Swaps in an antibody Fv against pea ribosomal protein eL14

The target is large ribosomal subunit protein eL14 from Pisum sativum: MPFKRFVEIGRVALINYGKDYGRLVVIVDVIDQTRALVDAPDMERSPINFKRLSLTDLKIDIKRVPKKKDLIKALEAADVKNKWAKSSWGRKLIVKKTRAALNDFDRFKIMLAKIKRAAGVRQELAKLKKTAA

The starting Fv, with heavy and light chains each numbered sequentially: VH: QVQLVQSGAEVKKPGASVKVSCKGSGYKFAYYYMHWVRQAPGQRLEWIGEIFPFSGRTRYNQKFKGRVTLTVDISASTAYMELSSLRSEDTAVYYCARERWIPGLFDIWGQGTLVTVSS VL: DVVMTQSPLSLPVTPGEPASISCRSSQSLVVFNGYSLLNWYLQKPGQSPQLLIYGASRRASGVPDRFSGSGSGTDFTLKISRVEAEDVGVYYCMQGVELPYTFGQGTKVEIK

In silico complex, binder last:
Amino acid sequence: MPFKRFVEIGRVALINYGKDYGRLVVIVDVIDQTRALVDAPDMERSPINFKRLSLTDLKIDIKRVPKKKDLIKALEAADVKNKWAKSSWGRKLIVKKTRAALNDFDRFKIMLAKIKRAAGVRQELAKLKKTAA
Amino acid sequence: QVQLVQSGAEVKKPGASVKVSCKGSGYKFAYYYMHWVRQAPGQRLEWIGEIFPFSGRTRYNQKFKGRVTLTVDISASTAYMELSSLRSEDTAVYYCARERWIPGLFDIWGQGTLVTVSS
Amino acid sequence: DVVMTQSPLSLPVTPGEPASISCRSSQSLVVFNGYSLLNWYLQKPGQSPQLLIYGASRRASGVPDRFSGSGSGTDFTLKISRVEAEDVGVYYCMQGVELPYTFGQGTKVEIK
Repeated sequence: MPFKRFVEIGRVALINYGKDYGRLVVIVDVIDQTRALVDAPDMERSPINFKRLSLTDLKIDIKRVPKKKDLIKALEAADVKNKWAKSSWGRKLIVKKTRAALNDFDRFKIMLAKIKRAAGVRQELAKLKKTAA
Repeated sequence: QVQLVQSGAEVKKPGASVKVSCKGSGYKFAYYYMHWVRQAPGQRLEWIGEIFPFSGRTRYNQKFKGRVTLTVDISASTAYMELSSLRSEDTAVYYCARERWIPGLFDIWGQGTLVTVSS
Repeated sequence: DVVMTQSPLSLPVTPGEPASISCRSSQSLVVFNGYSLLNWYLQKPGQSPQLLIYGASRRASGVPDRFSGSGSGTDFTLKISRVEAEDVGVYYCMQGVELPYTFGQGTKVEIK
């Protein structure tokens, strides 16, 4: 899978420009085609242009626009501070080793699991739409 | 103004314990990791451990595991470091430091607490 | 543990001259997205450490622009374009990539 990082609720990112360069933030909402709402324990929740964000591989499990305490709890439970700083060398070795060990049947099994998980996500989204209506 | 104010100097005998306090003011104490770092005379800075006051979760440098305990009292906005089974090589200045949500970014430090361990 | 090595350990400087301090890590400090988790601290005589530089190159609030940081991966440099009397102290580099966080030996900058 060439891309595992995309804009979504709970995505952990770094600000890549300006005075806030290097600040760790979480996307808590998508405002429009060009902007996200971001938050972190050491800031006020604020809008930011997607171009100013560098997405990490980390996603935390939060609802859209969560209470600050719930955001902080999710960040600590996922150990975000330590995990996003982790060296990419370990990830490259793990991916390379995993791909080398898989055969066609194992790859097929993985594909089926992803399809099943995506269907579960669509089911939960449909439930949320009904309760929001 | 954000500041960290530590308890005063301590003189201890080998085998005793010491508990150093660090009171934070001017910020949301529960939202920032608190770290402890020491500096023995003429030596480099050495990381001891961290605590997240929101949850009480701790991590320790393996060198000190079993001898160090980090705690917090959120209502008092105070962190504590207790070091047991003291040895002469534990003589050092002990600092608390607040970490921003960038690993290793200690933007505010306490004034330091000298702990002297001598017979 | 990540080993941090500074050079020189002692750096006497004439006021107004530039100073340069090197820091080398035993492993890459680059996190995903190309940033390096390398910080510089200054400990002035009789004081606690204070943050100078974070992310290898970003000055902390209130730090004069005569201080600059550079480098990526394993090799880092702190430069002072014109050393002033208040710049005296011990400079430490520190890695934030993994616990335990580790510091360099320190570089003592002093006026000669």

All structures here are computer models, and every effect on binding is predicted from them rather than measured.

Round 1 makes the swap light F32L in the starting design, the first parent. The phenylalanine, in CDR-L1, rests against target R5. Here is the call for light F32L: predicted binding is about flat, and the parent stays. The leucine lies against target L14 and S54 instead, so one modest contact seems to be traded for others of similar worth.

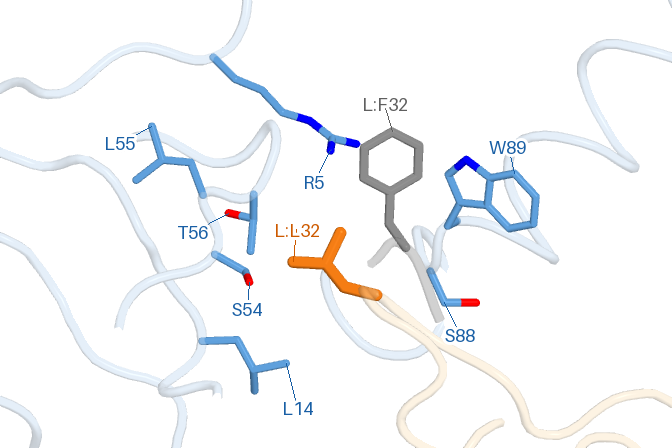
Light F32L near target R5, L14 and S54, with the old side chain gray, the new one orange and target residues blue. Here and below, any dashes link polar atoms that lie close in one sampled model; the description keeps to bonds found in a majority of the models.

Round 2 tries light F32Y, adding a hydroxyl to the ring that touches target R5. Following this swap, the modelled complex is probably less stable, and the parent stands. The tyrosine hydrogen bonds to target R5 and the L55 backbone and touches target S54, T56 and W84. Light L37 loses target W84, but the richer contacts do not clearly explain a decline.

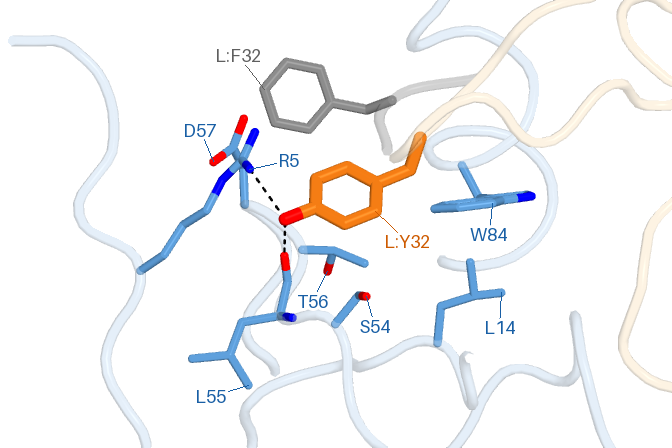
Light F32Y with target R5, S54, L55, T56 and W84.

Round 3 alters the binder by heavy R57K in CDR-H2. The arginine lies along target E76, forming a salt bridge with it and a hydrogen bond to its backbone. The binder's predicted grip is loosened, so arginine stays. Lysine retains only the salt bridge. Charge alone appears insufficient here: the broad guanidinium of arginine offers surface and hydrogen bond donors that a single amine cannot match.

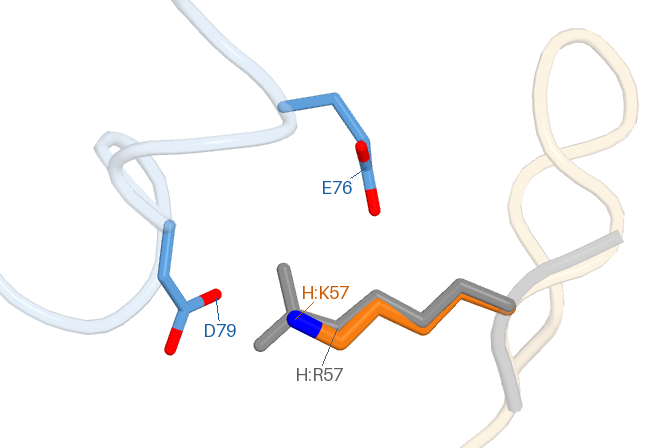
Heavy R57K with target E76 and D79.

Round 4 tests light F32K, putting a positive charge in place of the ring beside target R5. The variant is predicted to bring no real gain or loss, and it is set aside. The lysine forms a salt bridge with target D57 and touches target W89, while its backbone bonds to target S87 and W89. The cost of desolvating the charges may cancel these gains, as may a lost hydrogen bond from light Y101 to target K81.

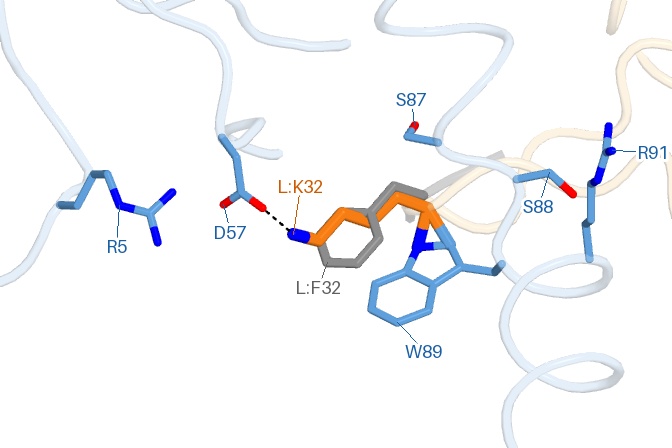
Light F32K with target R5, D57, S87 and W89.

Round 5 makes heavy P103T in CDR-H3, where the proline sits against target K81 and W84. The variant's computed grip is hardly tighter or looser than before, and proline stays. Threonine hydrogen bonds to target W84, which may roughly repay the lost nonpolar contact.

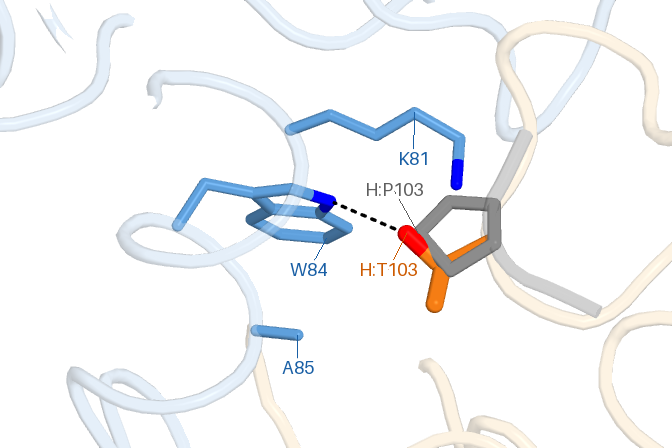
Heavy P103T with target K81, W84 and A85.

Round 6 pairs light V31I with light L37P. Both original CDR-L1 residues lean on target W84 and A85, in a helix. With these swaps, the binder is expected to bind about as before, and neither is kept. The isoleucine holds the valine's contacts and reaches target W89, while the proline has no lasting contact. A gain may offset a loss, but the pair does not separate them.

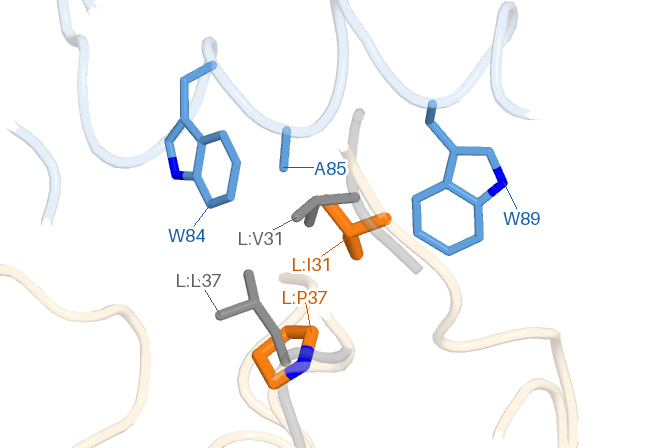
Light V31I and light L37P with target W84, A85 and W89.

Round 7 tries heavy Y33S, removing a CDR-H1 ring that lies against target K81. The call for this swap is that predicted binding is down, so the parent stays. Serine only grazes target K81, and the pose shifts: heavy F52 leaves target I72, and heavy R57 loses its salt bridge to target E76. The harm may come from this rearrangement more than from the missing ring contact.

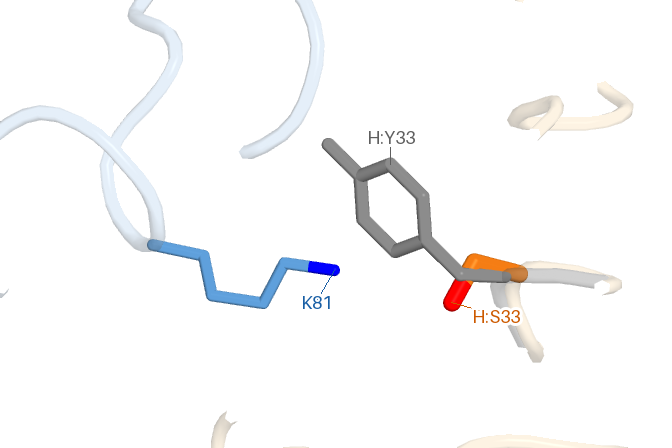
Heavy Y33S with target K81, the old binder overlaid on the new pose.

Round 8 makes light F32Q, replacing the ring at target R5 with a neutral amide. Following this swap, the complex is predicted to be slightly more stable, and the variant becomes the parent. Glutamine settles against target T56, W84 and S87 and hydrogen bonds to the target D57 backbone, while its own backbone bonds to target S87. A flexible amide may suit the exposed backbone of this target loop without the cost of burying a charge.

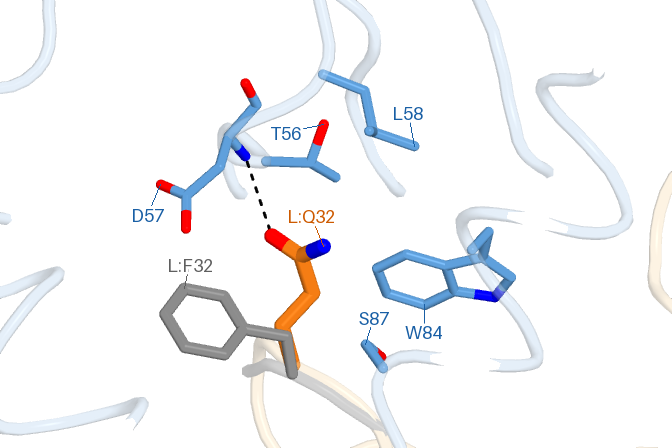
Light F32Q with target T56, D57, W84 and S87, the old binder overlaid on the new pose.

Round 9 alters the binder by heavy W101I. This CDR-H3 tryptophan covers target P41, D42 and L75, and its backbone bonds to target D42. The modelled grip is loosened, and the swap is dropped. Isoleucine keeps the backbone bond and touches target L24 and D42, but misses target P41 and L75. A short branched chain probably cannot span this nonpolar patch as a ring does.

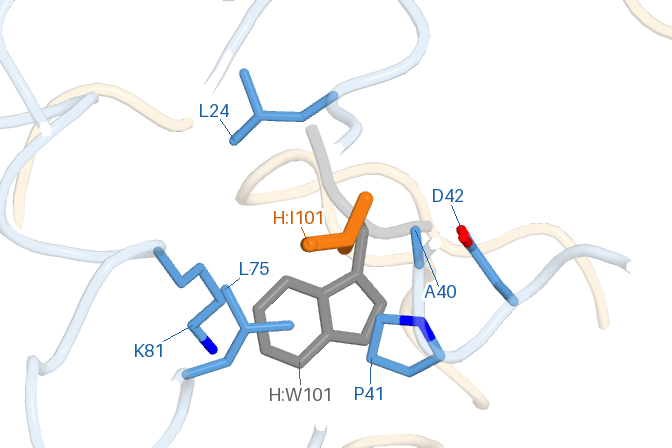
Heavy W101I with target L24, P41, D42 and L75.

Round 10 combines heavy F54V and heavy R100H. The phenylalanine, in CDR-H2, lies across target K69, I72 and K73 on a helix. The arginine, in CDR-H3, holds target D42 by a salt bridge and a bond to its backbone, close to the like charge of target R23. This variant is one to drop, predicted to bind far worse. Valine reaches only target K73. Histidine hydrogen bonds to target R23 and D42 but forms no salt bridge. Both losses plausibly hurt, and their shares are unknown.

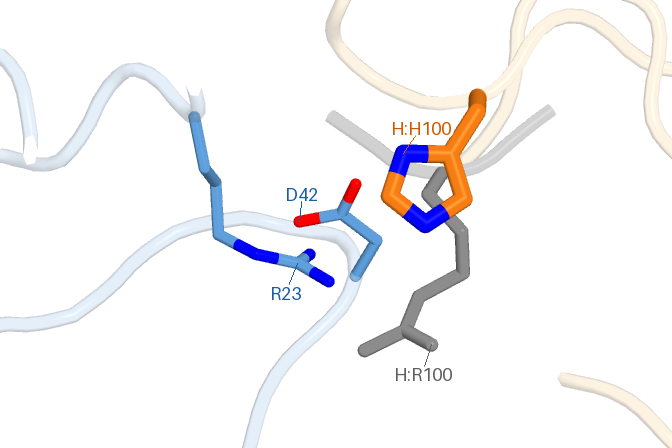
Heavy R100H with target R23 and D42.

Round 11 takes light V31I alone, at the valine touching target W84 and A85. The variant's predicted grip is looser than before, so valine stays. Isoleucine trades target A85 for S88 and makes a backbone bond to target W89, while neighbouring light Q32 loses its bonds to target D57 and S87. The extra bulk may unseat the glutamine. That would fit round 6, where the glutamine is absent, although light L37P clouds the comparison.

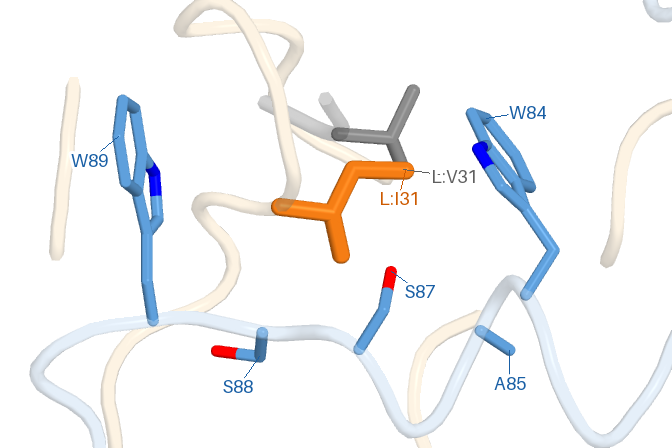
Light V31I with target W84, A85, S88 and W89.

Round 12 tests light V97K in CDR-L3, where valine only brushes target A85 and K86. Carrying this swap, the binder is expected to bind much as before, and the parent is unchanged. Lysine hydrogen bonds to the backbone of target A85 and S87. Such bonds may be worth little more than the bonds to water they replace.

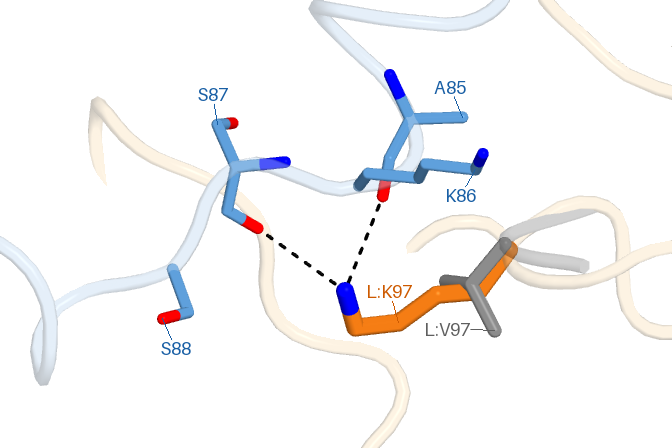
Light V97K with target A85, K86 and S87.

Round 13 joins heavy Y32H with heavy R100K. Both old residues touch target D42, and the arginine also pairs with its charge and bonds to its backbone. Here is the call for the pair: predicted binding is down, and neither is kept. Histidine still touches target D42. Lysine keeps the salt bridge, and remains near target R23, but loses the backbone bond. This resembles round 3, though the histidine could share the blame.

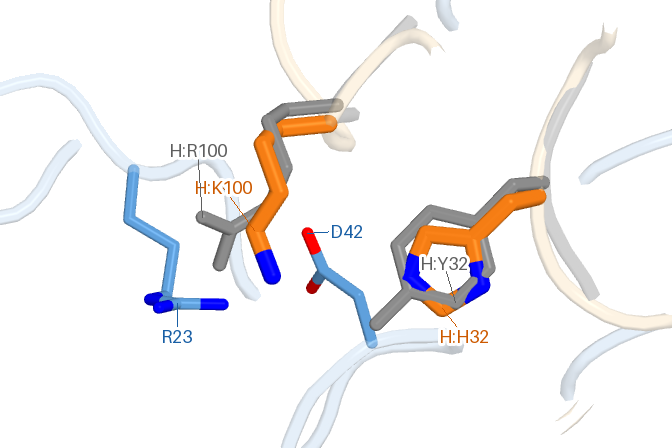
Heavy R100K and heavy Y32H with target R23 and D42.

Round 14 makes heavy F54Y, on the ring that covers target K69, I72 and K73. Following this swap, the computed complex is less stable, and phenylalanine stays. Tyrosine touches the same residues, so its contacts do not explain the result. One possibility is that the hydroxyl sheds water without finding a partner.

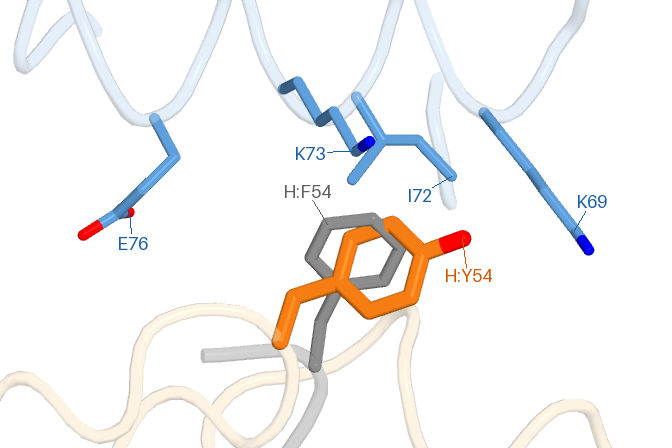
Heavy F54Y with target K69, I72 and K73.

Round 15 alters the binder by heavy R57Y. In this parent, the arginine lies against target E76 and forms salt bridges with target E76 and D79. The predicted grip is greatly loosened, and the swap is discarded. Tyrosine still touches target E76 but cannot pair with either charge. Together with round 3, this suggests that the acidic patch wants both the charge and the shape of arginine.

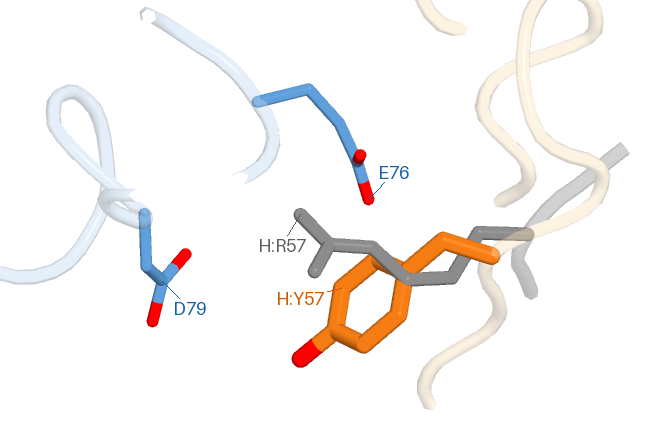
Heavy R57Y with target E76 and D79.

Round 16 combines heavy W101F and heavy I102T. The tryptophan covers target P41, D42 and L75, and the isoleucine lies along the target strand at G22, R23 and L24. The variant is a keeper, predicted to bind slightly better, and both swaps enter the parent. Phenylalanine holds target P41, L75 and the backbone bond to target D42, and it also reaches target L24 and V80. Threonine only skims the strand. The smaller ring may fit the nonpolar patch well, but neither swap can be credited alone.

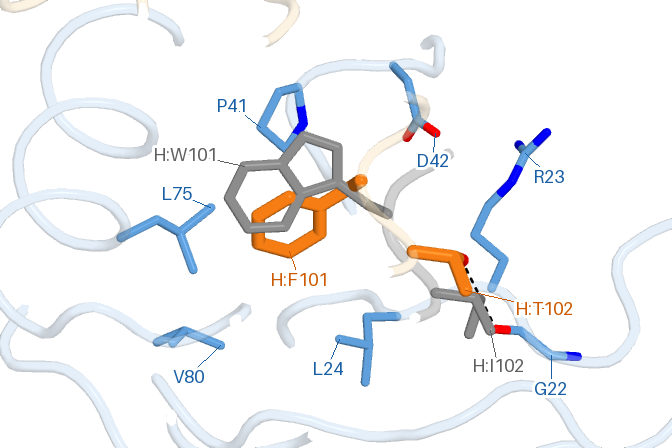
Heavy W101F and heavy I102T with target G22, R23, L24, P41, L75 and V80.

Round 17 tries heavy F101W with light V30T. The phenylalanine sits among target L24, P41, L75 and V80, and the CDR-L1 valine touches target L93. The variant's modelled grip is about as tight as before, and the parent holds. Tryptophan resumes its earlier contacts, while the new threonine finds no steady partner. Unless the swaps offset each other, either ring seems to serve at heavy 101, which cautions against crediting round 16 to phenylalanine.

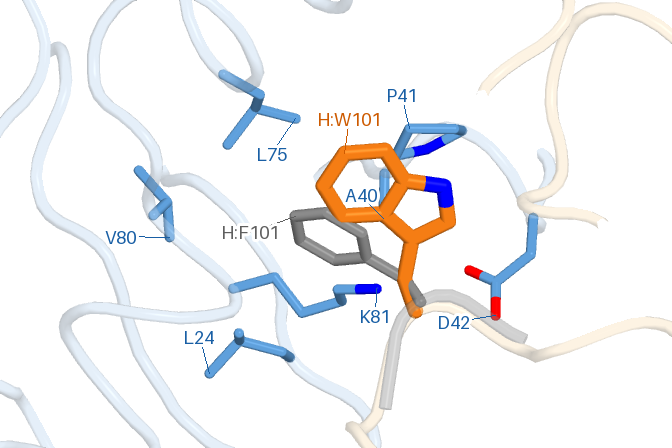
Heavy F101W with target L24, P41, D42, L75 and V80.

Round 18 makes heavy Y33T. In this parent, the tyrosine touches target K81 and hydrogen bonds to target E76. With this swap, the binder is predicted to bind more readily, and it becomes the parent. Threonine itself hardly reaches target K81, but heavy F101 now lies against that lysine and the heavy R100 backbone bonds to it, while heavy E50 loses its salt bridge there. Removing the ring may let CDR-H3 close around target K81. Serine also removes the ring in round 7 and fares worse, so threonine's branched shape or the changed parent probably matters.

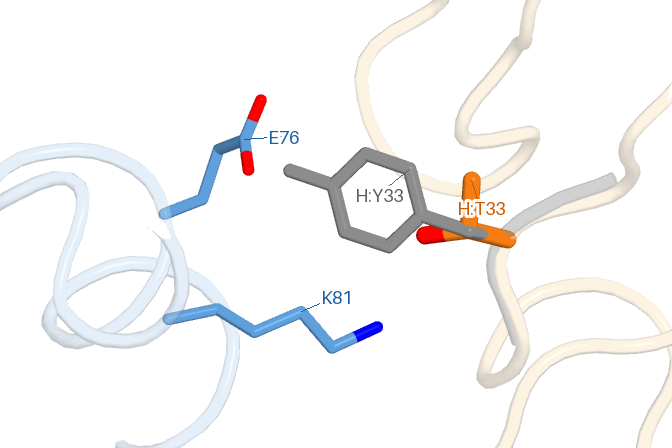
Heavy Y33T with target E76 and K81.

Round 19 pairs light V30T with light L37P. The valine now just grazes target R91, and the leucine rests on target W84 and A85. The call for the pair is that predicted binding is about flat, and neither is carried forward. Threonine touches target W89, proline again has no lasting contact, and heavy T102 picks up target W84 and the L24 backbone. These gains may cover for the missing leucine.

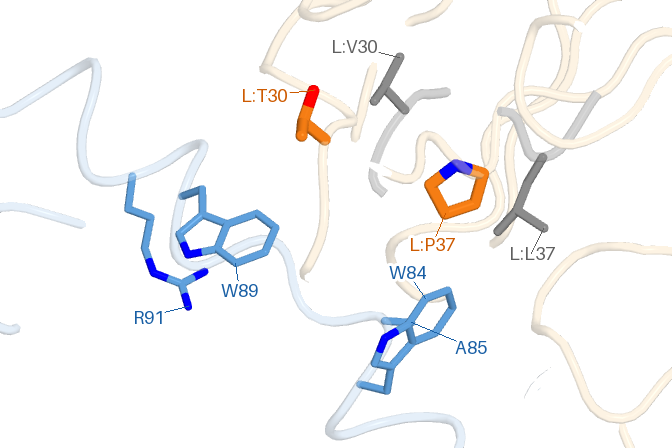
Light V30T and light L37P with target W84, A85, W89 and R91.

The best design overall is the parent from round 18, carrying light F32Q and heavy Y33T, W101F and I102T. It is predicted to bind far better than the start, and its interface is modelled with confidence.

Its sequence: VH: QVQLVQSGAEVKKPGASVKVSCKGSGYKFAYYTMHWVRQAPGQRLEWIGEIFPFSGRTRYNQKFKGRVTLTVDISASTAYMELSSLRSEDTAVYYCARERFTPGLFDIWGQGTLVTVSS VL: DVVMTQSPLSLPVTPGEPASISCRSSQSLVVQNGYSLLNWYLQKPGQSPQLLIYGASRRASGVPDRFSGSGSGTDFTLKISRVEAEDVGVYYCMQGVELPYTFGQGTKVEIK

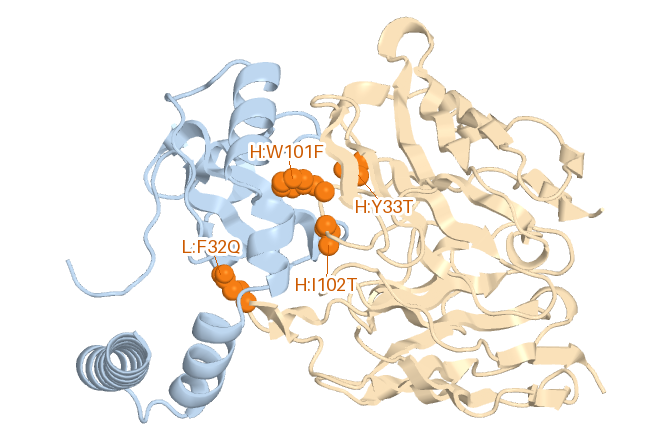
The whole final complex, with the target pale blue, the binder pale orange and the side chains that differ from the start as orange spheres.

The predictions favor arginine facing the target's acidic residues: heavy R57 at target E76, and probably heavy R100 at target D42, although the latter is only ever changed alongside another residue. Salt bridges from heavy R59 to target D79 and from heavy E99 to target K81 add to the modelled interface but are not tested by any swap.

They also favor aromatic rings at the nonpolar patches. Heavy 54 suits phenylalanine against target K69, I72 and K73, and heavy 101 suits phenylalanine or tryptophan against target P41 and L75. With heavy F101 and T102 in place, threonine is preferred to tyrosine at heavy 33, beside target K81. On the light chain, glutamine at 32 has a slight edge near target T56 and D57, and it does better with valine than isoleucine next to it at light 31. Light 30, 37 and 97 and heavy 103 appear tolerant of the swaps tried.

The predictions argue against lysine or tyrosine at heavy 57, isoleucine at heavy 101, tyrosine at heavy 54, serine at heavy 33 in the starting design, the paired swaps that remove heavy R100, and probably tyrosine at light 32. Extra contacts alone often bring no predicted gain. The favored designs keep the arginines and the rings at heavy 54 and 101, and adjust the fit around them.